# Nanobody mutations against an ArsR/SmtB family transcription factor

The target was a metalloregulator ArsR/SmtB family transcription factor from Actinomycetota.

Target sequence: MSLMDVALCCPPVTDAVLDEDQAAELSGLLKALADPVRIRLVSLLAAAPNGELCACDLPELLDRAQPTVSHHLSQLTKAGIVEREQRGKWAWFRLRPEQLSAVCVALGGSAICGPDGAPQSGDPSRSGS

Starting nanobody (VHH, numbered sequentially): QVQLQESGGGLVQAGGSLRLSCAASGNIDSIASVGWYRQAPGKEREFVAGILLDKPLYADSVKGRFTISRDNAKNTVYLQMNSLKPEDTAVYYCAAHDGWYRRTYWGQGTQVTVSS

Computed backbone of the complex, before any changes:
């Protein structure tokens, strides 16, 4: 398996002492996700039936004004959590699930986070992947 | 687990109509979006229409001709296809998407053939 296909950040924070670069990278990802609108944007993109959404559809889905949606998309793009592609008038966005998986692993370890996984009943918490 | 069963495909003349159905069974409570996709011979599968949180979404090539709808009481998604063109000929697949990893459940597909 190629490492280019996996977004690598950090070992679980409970398993190793992170160096400054690892802590900064994880902090940047966490800061980008620390907003209710951005969490909702991530969940919408994860559920998108075409694997992507147009910036033009997102204000209705979020019940937010276009400038607010655009601001939040910019923050997610800068953190590498979503990919942006301009198509004429509108940009289209898709989730980079490897970045979110890296956050999940860093906080909860690989036993909780998997490519197909929702948390299992009884033990793991609900988290995105 | 979610199981999807398509029906309603067939042969129709250009300008005609078909209604596809996708009946879902199993644990669908976490399904955030459902959709229709199609694959013509020698081409990649492409998105046709979907519903994300009650918002219908359409590929540009079908806007104004196709309508997607959902009957929650029957756990069924419909694709009404009007003004069909030979270019719409394809195997049509229903899919349901849930979760973080874009876990996707697919039906087996139903053939739609539009003759000139």
């Amino acid at each position: 398996m190629s490492l280019m296909d996996v977004a690598l950040c950090c070992p679980p924070v409970t398993d190793a002492v992170l160096d400054e670069d690892q802590a900064a990278e994880l902090s940047g990802l966490l800061k980008a996700l620390a907003d209710p609108v951005r969490i909702r944007l991530v969940s919408l993109l994860a559920a998108a039936p075409n694997g992507e959404l147009c910036a033009c559809d997102l204000p209705e889905l979020l019940d937010r004004a276009q400038p607010t949606v655009s601001h939040h998309l910019s923050q997610l793009t800068k953190a590498g959590i979503v990919e942006r592609e301009q198509r004429g008038k509108w940009a289209w966005f898709r989730l980079r699930p490897e970045q979110l998986s890296a956050v999940c692993v860093a906080l909860g370890g690989s036993a909780i986070c998997g490519p197909d996984g929702a948390p299992q009943s009884g033990d793991p918490s609900r988290s995105g992947s | 687990q979610v199981q999807l069963q398509e029906s309603g495909g067939g042969l129709v003349q250009a300008g005609g109509s078909l209604r596809l159905s996708c009946a879902a069974s199993g644990n669908i409570d976490s399904i955030a979006s459902v959709g229709w996709y199609r694959q013509a011979p020698g081409k990649e599968r492409e998105f046709v229409a979907g519903i994300l949180l009650d918002k219908p979404l359409y590929a540009d090539s079908v806007k104004g001709r196709f309508t997607i709808s959902r009957d929650n009481a029957k756990n069924t998604v419909y694709l009404q296809m009007n003004s069909l063109k030979p270019e719409d000929t394809a195997v049509y697949y229903c899919a349901a998407h849930d979760g973080w990893y874009r876990r996707t459940y697919w039906g087996q597909g139903t053939q739609v053939t539009v003759s000139s």

Nothing here was measured in the laboratory: all structures and effects on binding were predicted by computation.

## Step 1: S33Q/L52I/R103E

S33Q/L52I/R103E scored below the starting design, which served as the first template. In CDR1, Ser33 had hydrogen-bonded to the backbone of target Ala47 and rested against Pro49. In CDR2, Leu52 had sat among target Leu44, Ala47, Leu53 and Leu61, while Arg103 in CDR3 had only grazed target Asp116. The variant could not be placed reliably, so its contacts were unknown and no single mutation could be blamed.

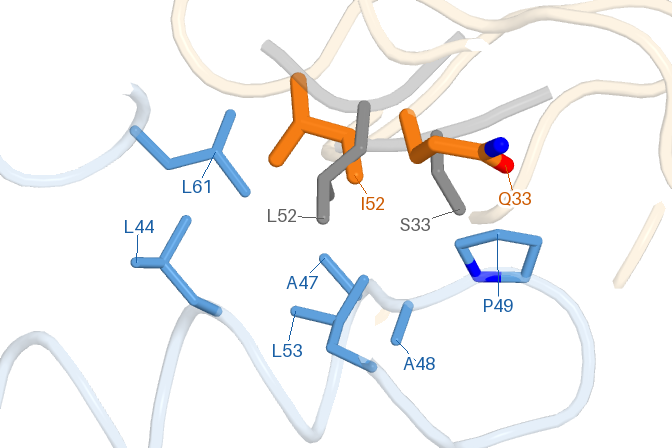
L52I and S33Q near target Leu44, Ala47, Pro49 and Leu61, with old side chains gray, new ones orange and target residues blue. The close-ups each come from a single predicted structure, whose polar contacts are dashed; only those that persist from model to model count as bonds in the text.

## Step 2: L52V/K55H/G99W

The predicted effect of L52V/K55H/G99W was strongly negative. Lys55 in CDR2 had formed a salt bridge with target Glu60 and lain along Asp57 and Leu61; Gly99 in CDR3 had lacked a consistent partner. No dependable pose emerged. Valine shortens a hydrophobic side chain and histidine is mostly uncharged, so both CDR2 contacts may have suffered.

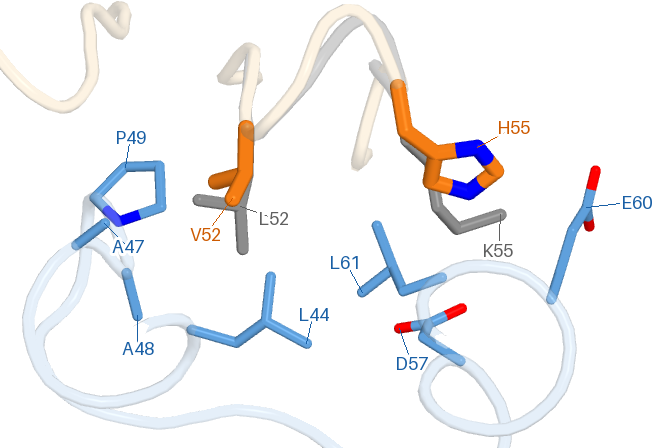
L52V and K55H beside target Leu44, Ala47, Asp57, Glu60 and Leu61.

## Step 3: S33V/H97L/W100Q

S33V/H97L/W100Q scored far below the template. In CDR3, His97 had brushed target Ala47 and Pro49, and Trp100 had made no lasting contact. Valine lacks the hydroxyl of binder Ser33, so losing the hydrogen bond to target Ala47 was a plausible cause, but the variant's placement was too uncertain to check this.

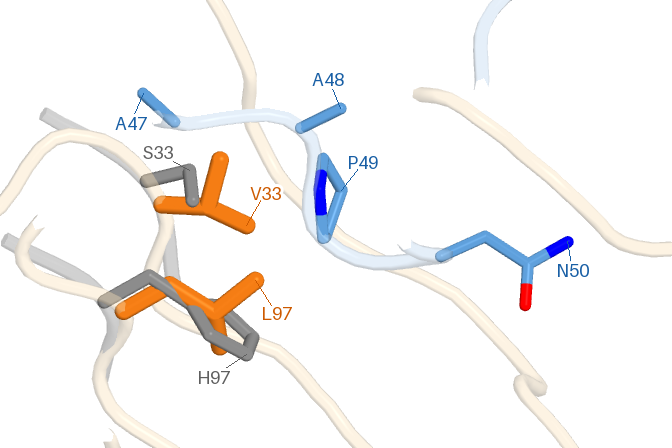
H97L and S33V, laid onto the template's pose, with target Ala47, Ala48, Pro49 and Asn50.

## Step 4: L52I

On its own, L52I had a negative predicted effect. Binder Ile52 kept the contacts with target Leu44, Ala47 and Leu61 but lost target Leu53, and the nanobody shifted. Isoleucine is as large and hydrophobic as leucine but branches closer to the backbone, which suggested that this patch was sensitive to shape.

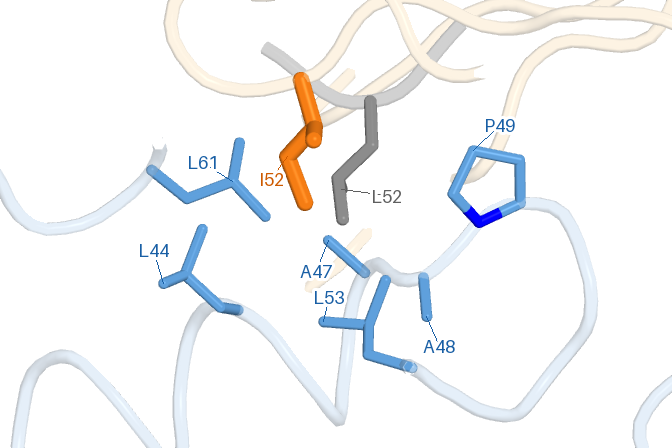
L52I among target Leu44, Ala47, Leu53 and Leu61.

## Step 5: H97Y

H97Y scored above the starting design and became the template. Where binder His97 had only skimmed target Ala47 and Pro49, Tyr97 settled against Ala46 and Ala47 at the end of a target helix, with a change in pose. The larger ring probably covered these small nonpolar residues more fully.

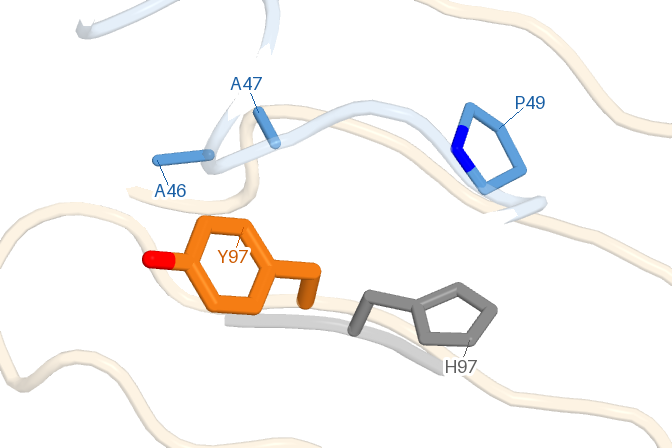
H97Y next to target Ala46, Ala47 and Pro49.

## Step 6: A32V/L57R/Y101H

Adding A32V/L57R/Y101H gave a strongly negative predicted effect. Leu57 in CDR2 had leaned on target Pro49 and Asp57. The other two contacts had been faint: Ala32 in CDR1 with target Ala47, and Tyr101 in CDR3 with target Ala118 and Gly122. Arginine could in principle pair with target Asp57, but no trustworthy pose supported that. Losing the leucine's compact nonpolar surface may have mattered, although this mutation was not tested alone.

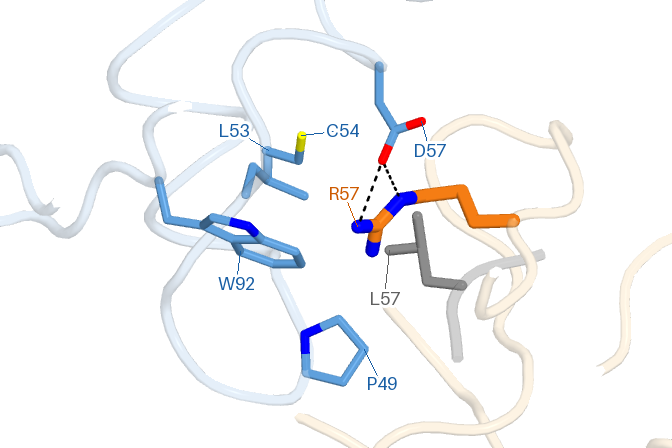
L57R with target Pro49, Leu53, Cys54, Asp57 and Trp92.

## Step 7: L52I

L52I, now made alongside Tyr97, scored below the template. Once more the pose moved, and binder Ile52 reached target Leu44, Ala47 and Leu61 but not Leu53. The same loss in two backgrounds strengthened the inference that leucine's branching fitted better.

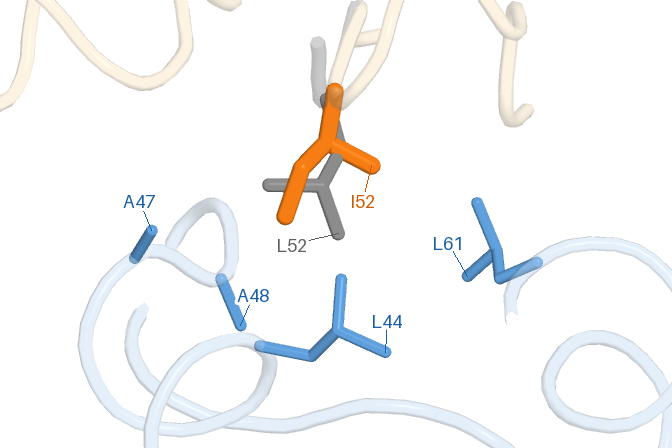
L52I, with the template laid onto the new pose, near target Leu44, Ala47, Ala48 and Leu61.

## Step 8: R103T

R103T scored about level with the template and was not kept. Neither arginine nor threonine held a stable target contact at this CDR3 position. Although the pose shifted, the positive charge seemed dispensable.

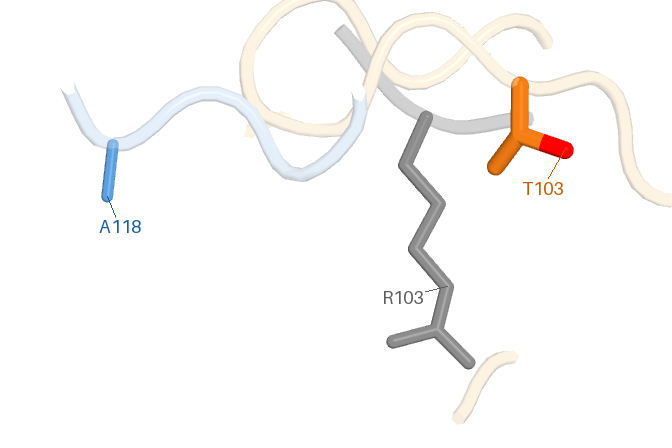
R103T and target Ala118.

## Step 9: Y101T

The predicted effect of Y101T was roughly neutral, so the template stayed. Binder Tyr101 had made glancing contact with Ala118 and Gly122 near the target's C-terminus. In the shifted pose, Thr101 had no regular partner, implying that those contacts were worth little.

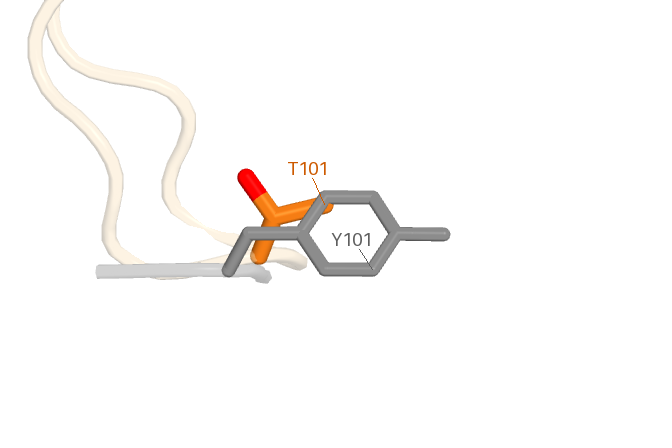
Y101T, with the template laid onto the new pose and no target residue close enough to draw.

## Step 10: Y101G

Y101G also scored about the same as the template and was set aside. The nanobody moved, and its light contact with target Ala118 and Gly122 disappeared. Since the whole side chain could go without evident cost, the ring of binder Tyr101 was unlikely to be supporting the interface.

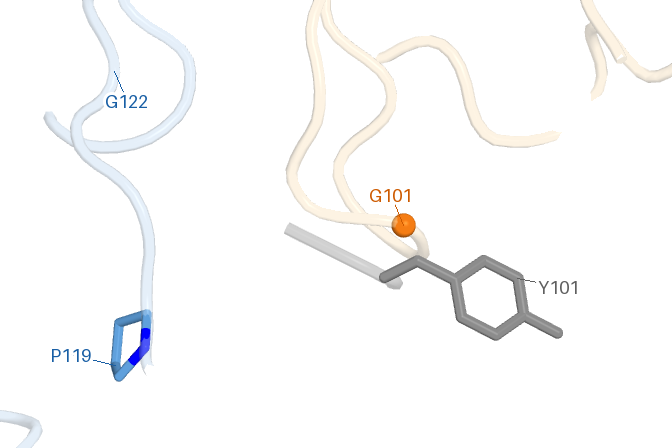
Y101G with target Pro119 and Gly122.

## Step 11: L52M

With L52M, the design scored far below the template. Binder Leu52 had nestled against target Leu44, Ala47, Leu53 and Leu61, whereas the methionine variant found no well-defined position. Methionine is hydrophobic but unbranched and more flexible. Together with the isoleucine results, this suggested that hydrophobicity alone was not enough here.

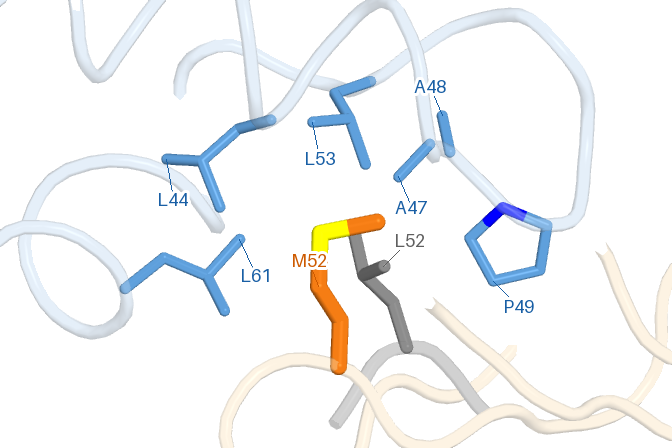
L52M among target Leu44, Ala47, Leu53 and Leu61.

## Step 12: W100Q

W100Q left the prediction essentially unchanged and was not carried forward. Neither side chain engaged the target consistently from this CDR3 position. A shift in pose brought binder framework residue Trp106 against target Pro124, without apparent net benefit.

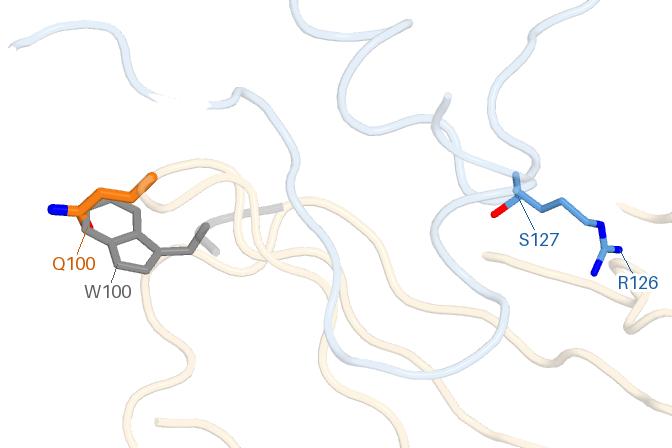
W100Q with target Arg126 and Ser127.

## Step 13: L52D/W100L/R102W

For L52D/W100L/R102W, the predicted effect was large and negative. In CDR3, Trp100 had lacked a stable contact and Arg102 had only grazed target Asp116 and Gly117. The variant's binding mode was unresolved. L52D was the likeliest cause, though not an isolated one, because it would put a charge against target Leu44, Leu53 and Leu61, where shedding water is costly.

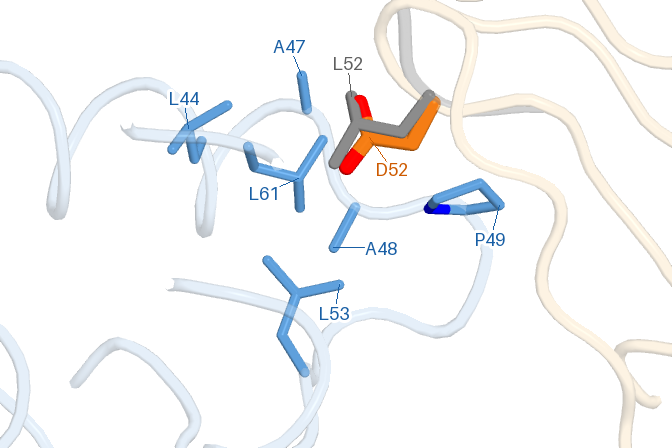
L52D, laid onto the template's pose, among target Leu44, Ala47, Leu53 and Leu61.

## Step 14: Y97R/Y101N/R102M

Y97R/Y101N/R102M scored far above the template, and all three mutations were carried forward. Binder Tyr97 had rested on target Ala46 and Ala47. Arg97 instead hydrogen-bonded to the backbone of target Ala46 and ran along Ala47, Ala48, Asn50 and Gly51. A helix's C-terminal end exposes carbonyl oxygens, which probably suited a long, positively charged donor. Binder Met102 lay against target Ala46, replacing the faint contacts of Arg102 with target Asp116 and Gly117. Binder Asn101 lost the tyrosine's light touch on target Ala118 and Gly122.

The pose also changed. Binder Ala32 closed onto target Ala47, and binder Ser33 gained packing and a backbone hydrogen bond with target Ala48. In exchange, binder Tyr37, Phe47 and Leu52 lost their packing against target Pro49, Asn50 and Leu44, respectively. This step alone could not divide the credit among the mutations.

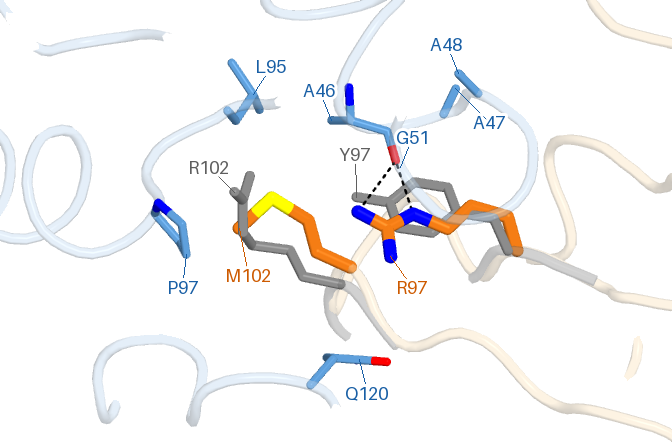
Y97R and R102M, with the previous template laid onto the new pose, near target Ala46, Ala47, Ala48 and Gly51.

## Step 15: R97F

R97F had a strongly negative predicted effect relative to the new template. Binder Phe97 touched target Ala46 and Ala47, much as tyrosine had, but lacked arginine's backbone hydrogen bond and its reach along the loop. Binder Ser33 lost its hold on target Ala48, and binder Tyr37 lost a hydrogen bond to target Glu52 while regaining packing with Pro49. This single mutation showed that the template depended on Arg97, perhaps partly through the positioning of neighboring contacts.

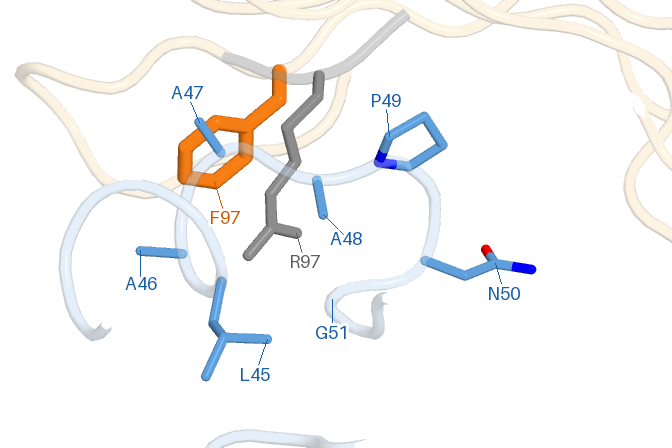
R97F beside the target stretch from Leu45 to Gly51.

## Step 16: R97H/R103A/T104S

R97H/R103A/T104S scored far below the template. Binder His97 met only target Pro49, giving up the arginine's contacts. Thr104 in CDR3 had hydrogen-bonded to and lain against target Asn50, whereas Ser104 merely brushed target Ser121 and Gly122. Binder position 103 had no regular partner before or after.

In the altered pose, binder Trp106 met target Asp123 and Pro124. Binder Ser33 and Phe47 lost packing against target Ala48 and Trp92, respectively, and binder Tyr37 lost its bond to target Glu52. Given step 15, removing Arg97 probably explained much of the decline, although T104S may have contributed.

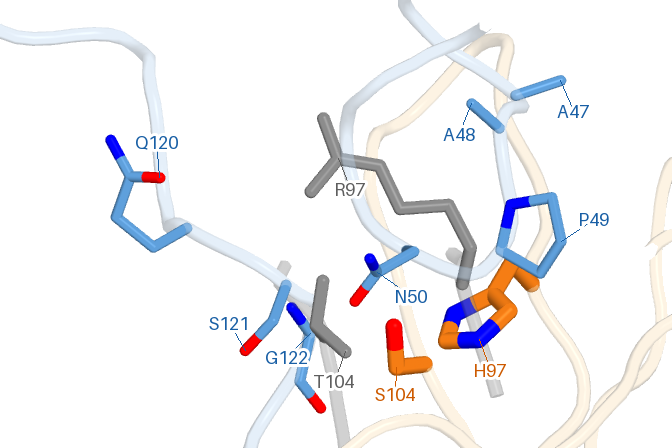
R97H and T104S with target Ala47, Pro49, Asn50, Ser121 and Gly122.

## The resulting design: H97R/Y101N/R102M

The best design came from step 14. It scored far above the starting nanobody, and its interface was predicted with confidence.

Final sequence: QVQLQESGGGLVQAGGSLRLSCAASGNIDSIASVGWYRQAPGKEREFVAGILLDKPLYADSVKGRFTISRDNAKNTVYLQMNSLKPEDTAVYYCAARDGWNMRTYWGQGTQVTVSS

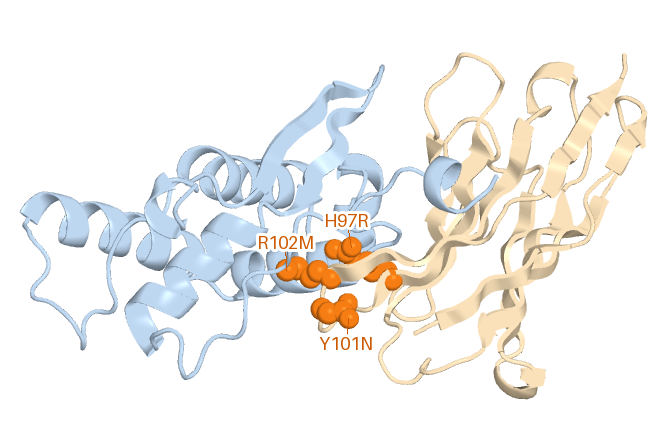
The whole final complex, with the target pale blue, the binder pale orange and the side chains of H97R/Y101N/R102M as orange spheres.

## What this target wants from a binder

The predictions favored hydrogen bonds and close packing along the target's helix end and loop, from Ala46 to Glu52. At binder position 97, arginine's reach and ability to bond to the backbone appeared to suit this best. The binder's hydroxyl-bearing Ser33, Tyr37 and Thr104 supplied further hydrogen bonds, while its Ala32, Phe47, Met102 and Trp106 added packing.

Beside that loop, the predictions favored leucine at binder position 52, facing target Leu53 and Leu61. Binder Leu53 and Leu57 extended the nonpolar contact, and binder Lys55 met target Glu60, though none of these three was tested alone.

The changes to avoid were isoleucine or methionine at binder position 52, probably valine or aspartate there too, and aromatic replacements for Arg97. Single mutations at binder positions 100, 101 and 103 made little difference, and contacts with the target's C-terminal tail brought no evident predicted gain.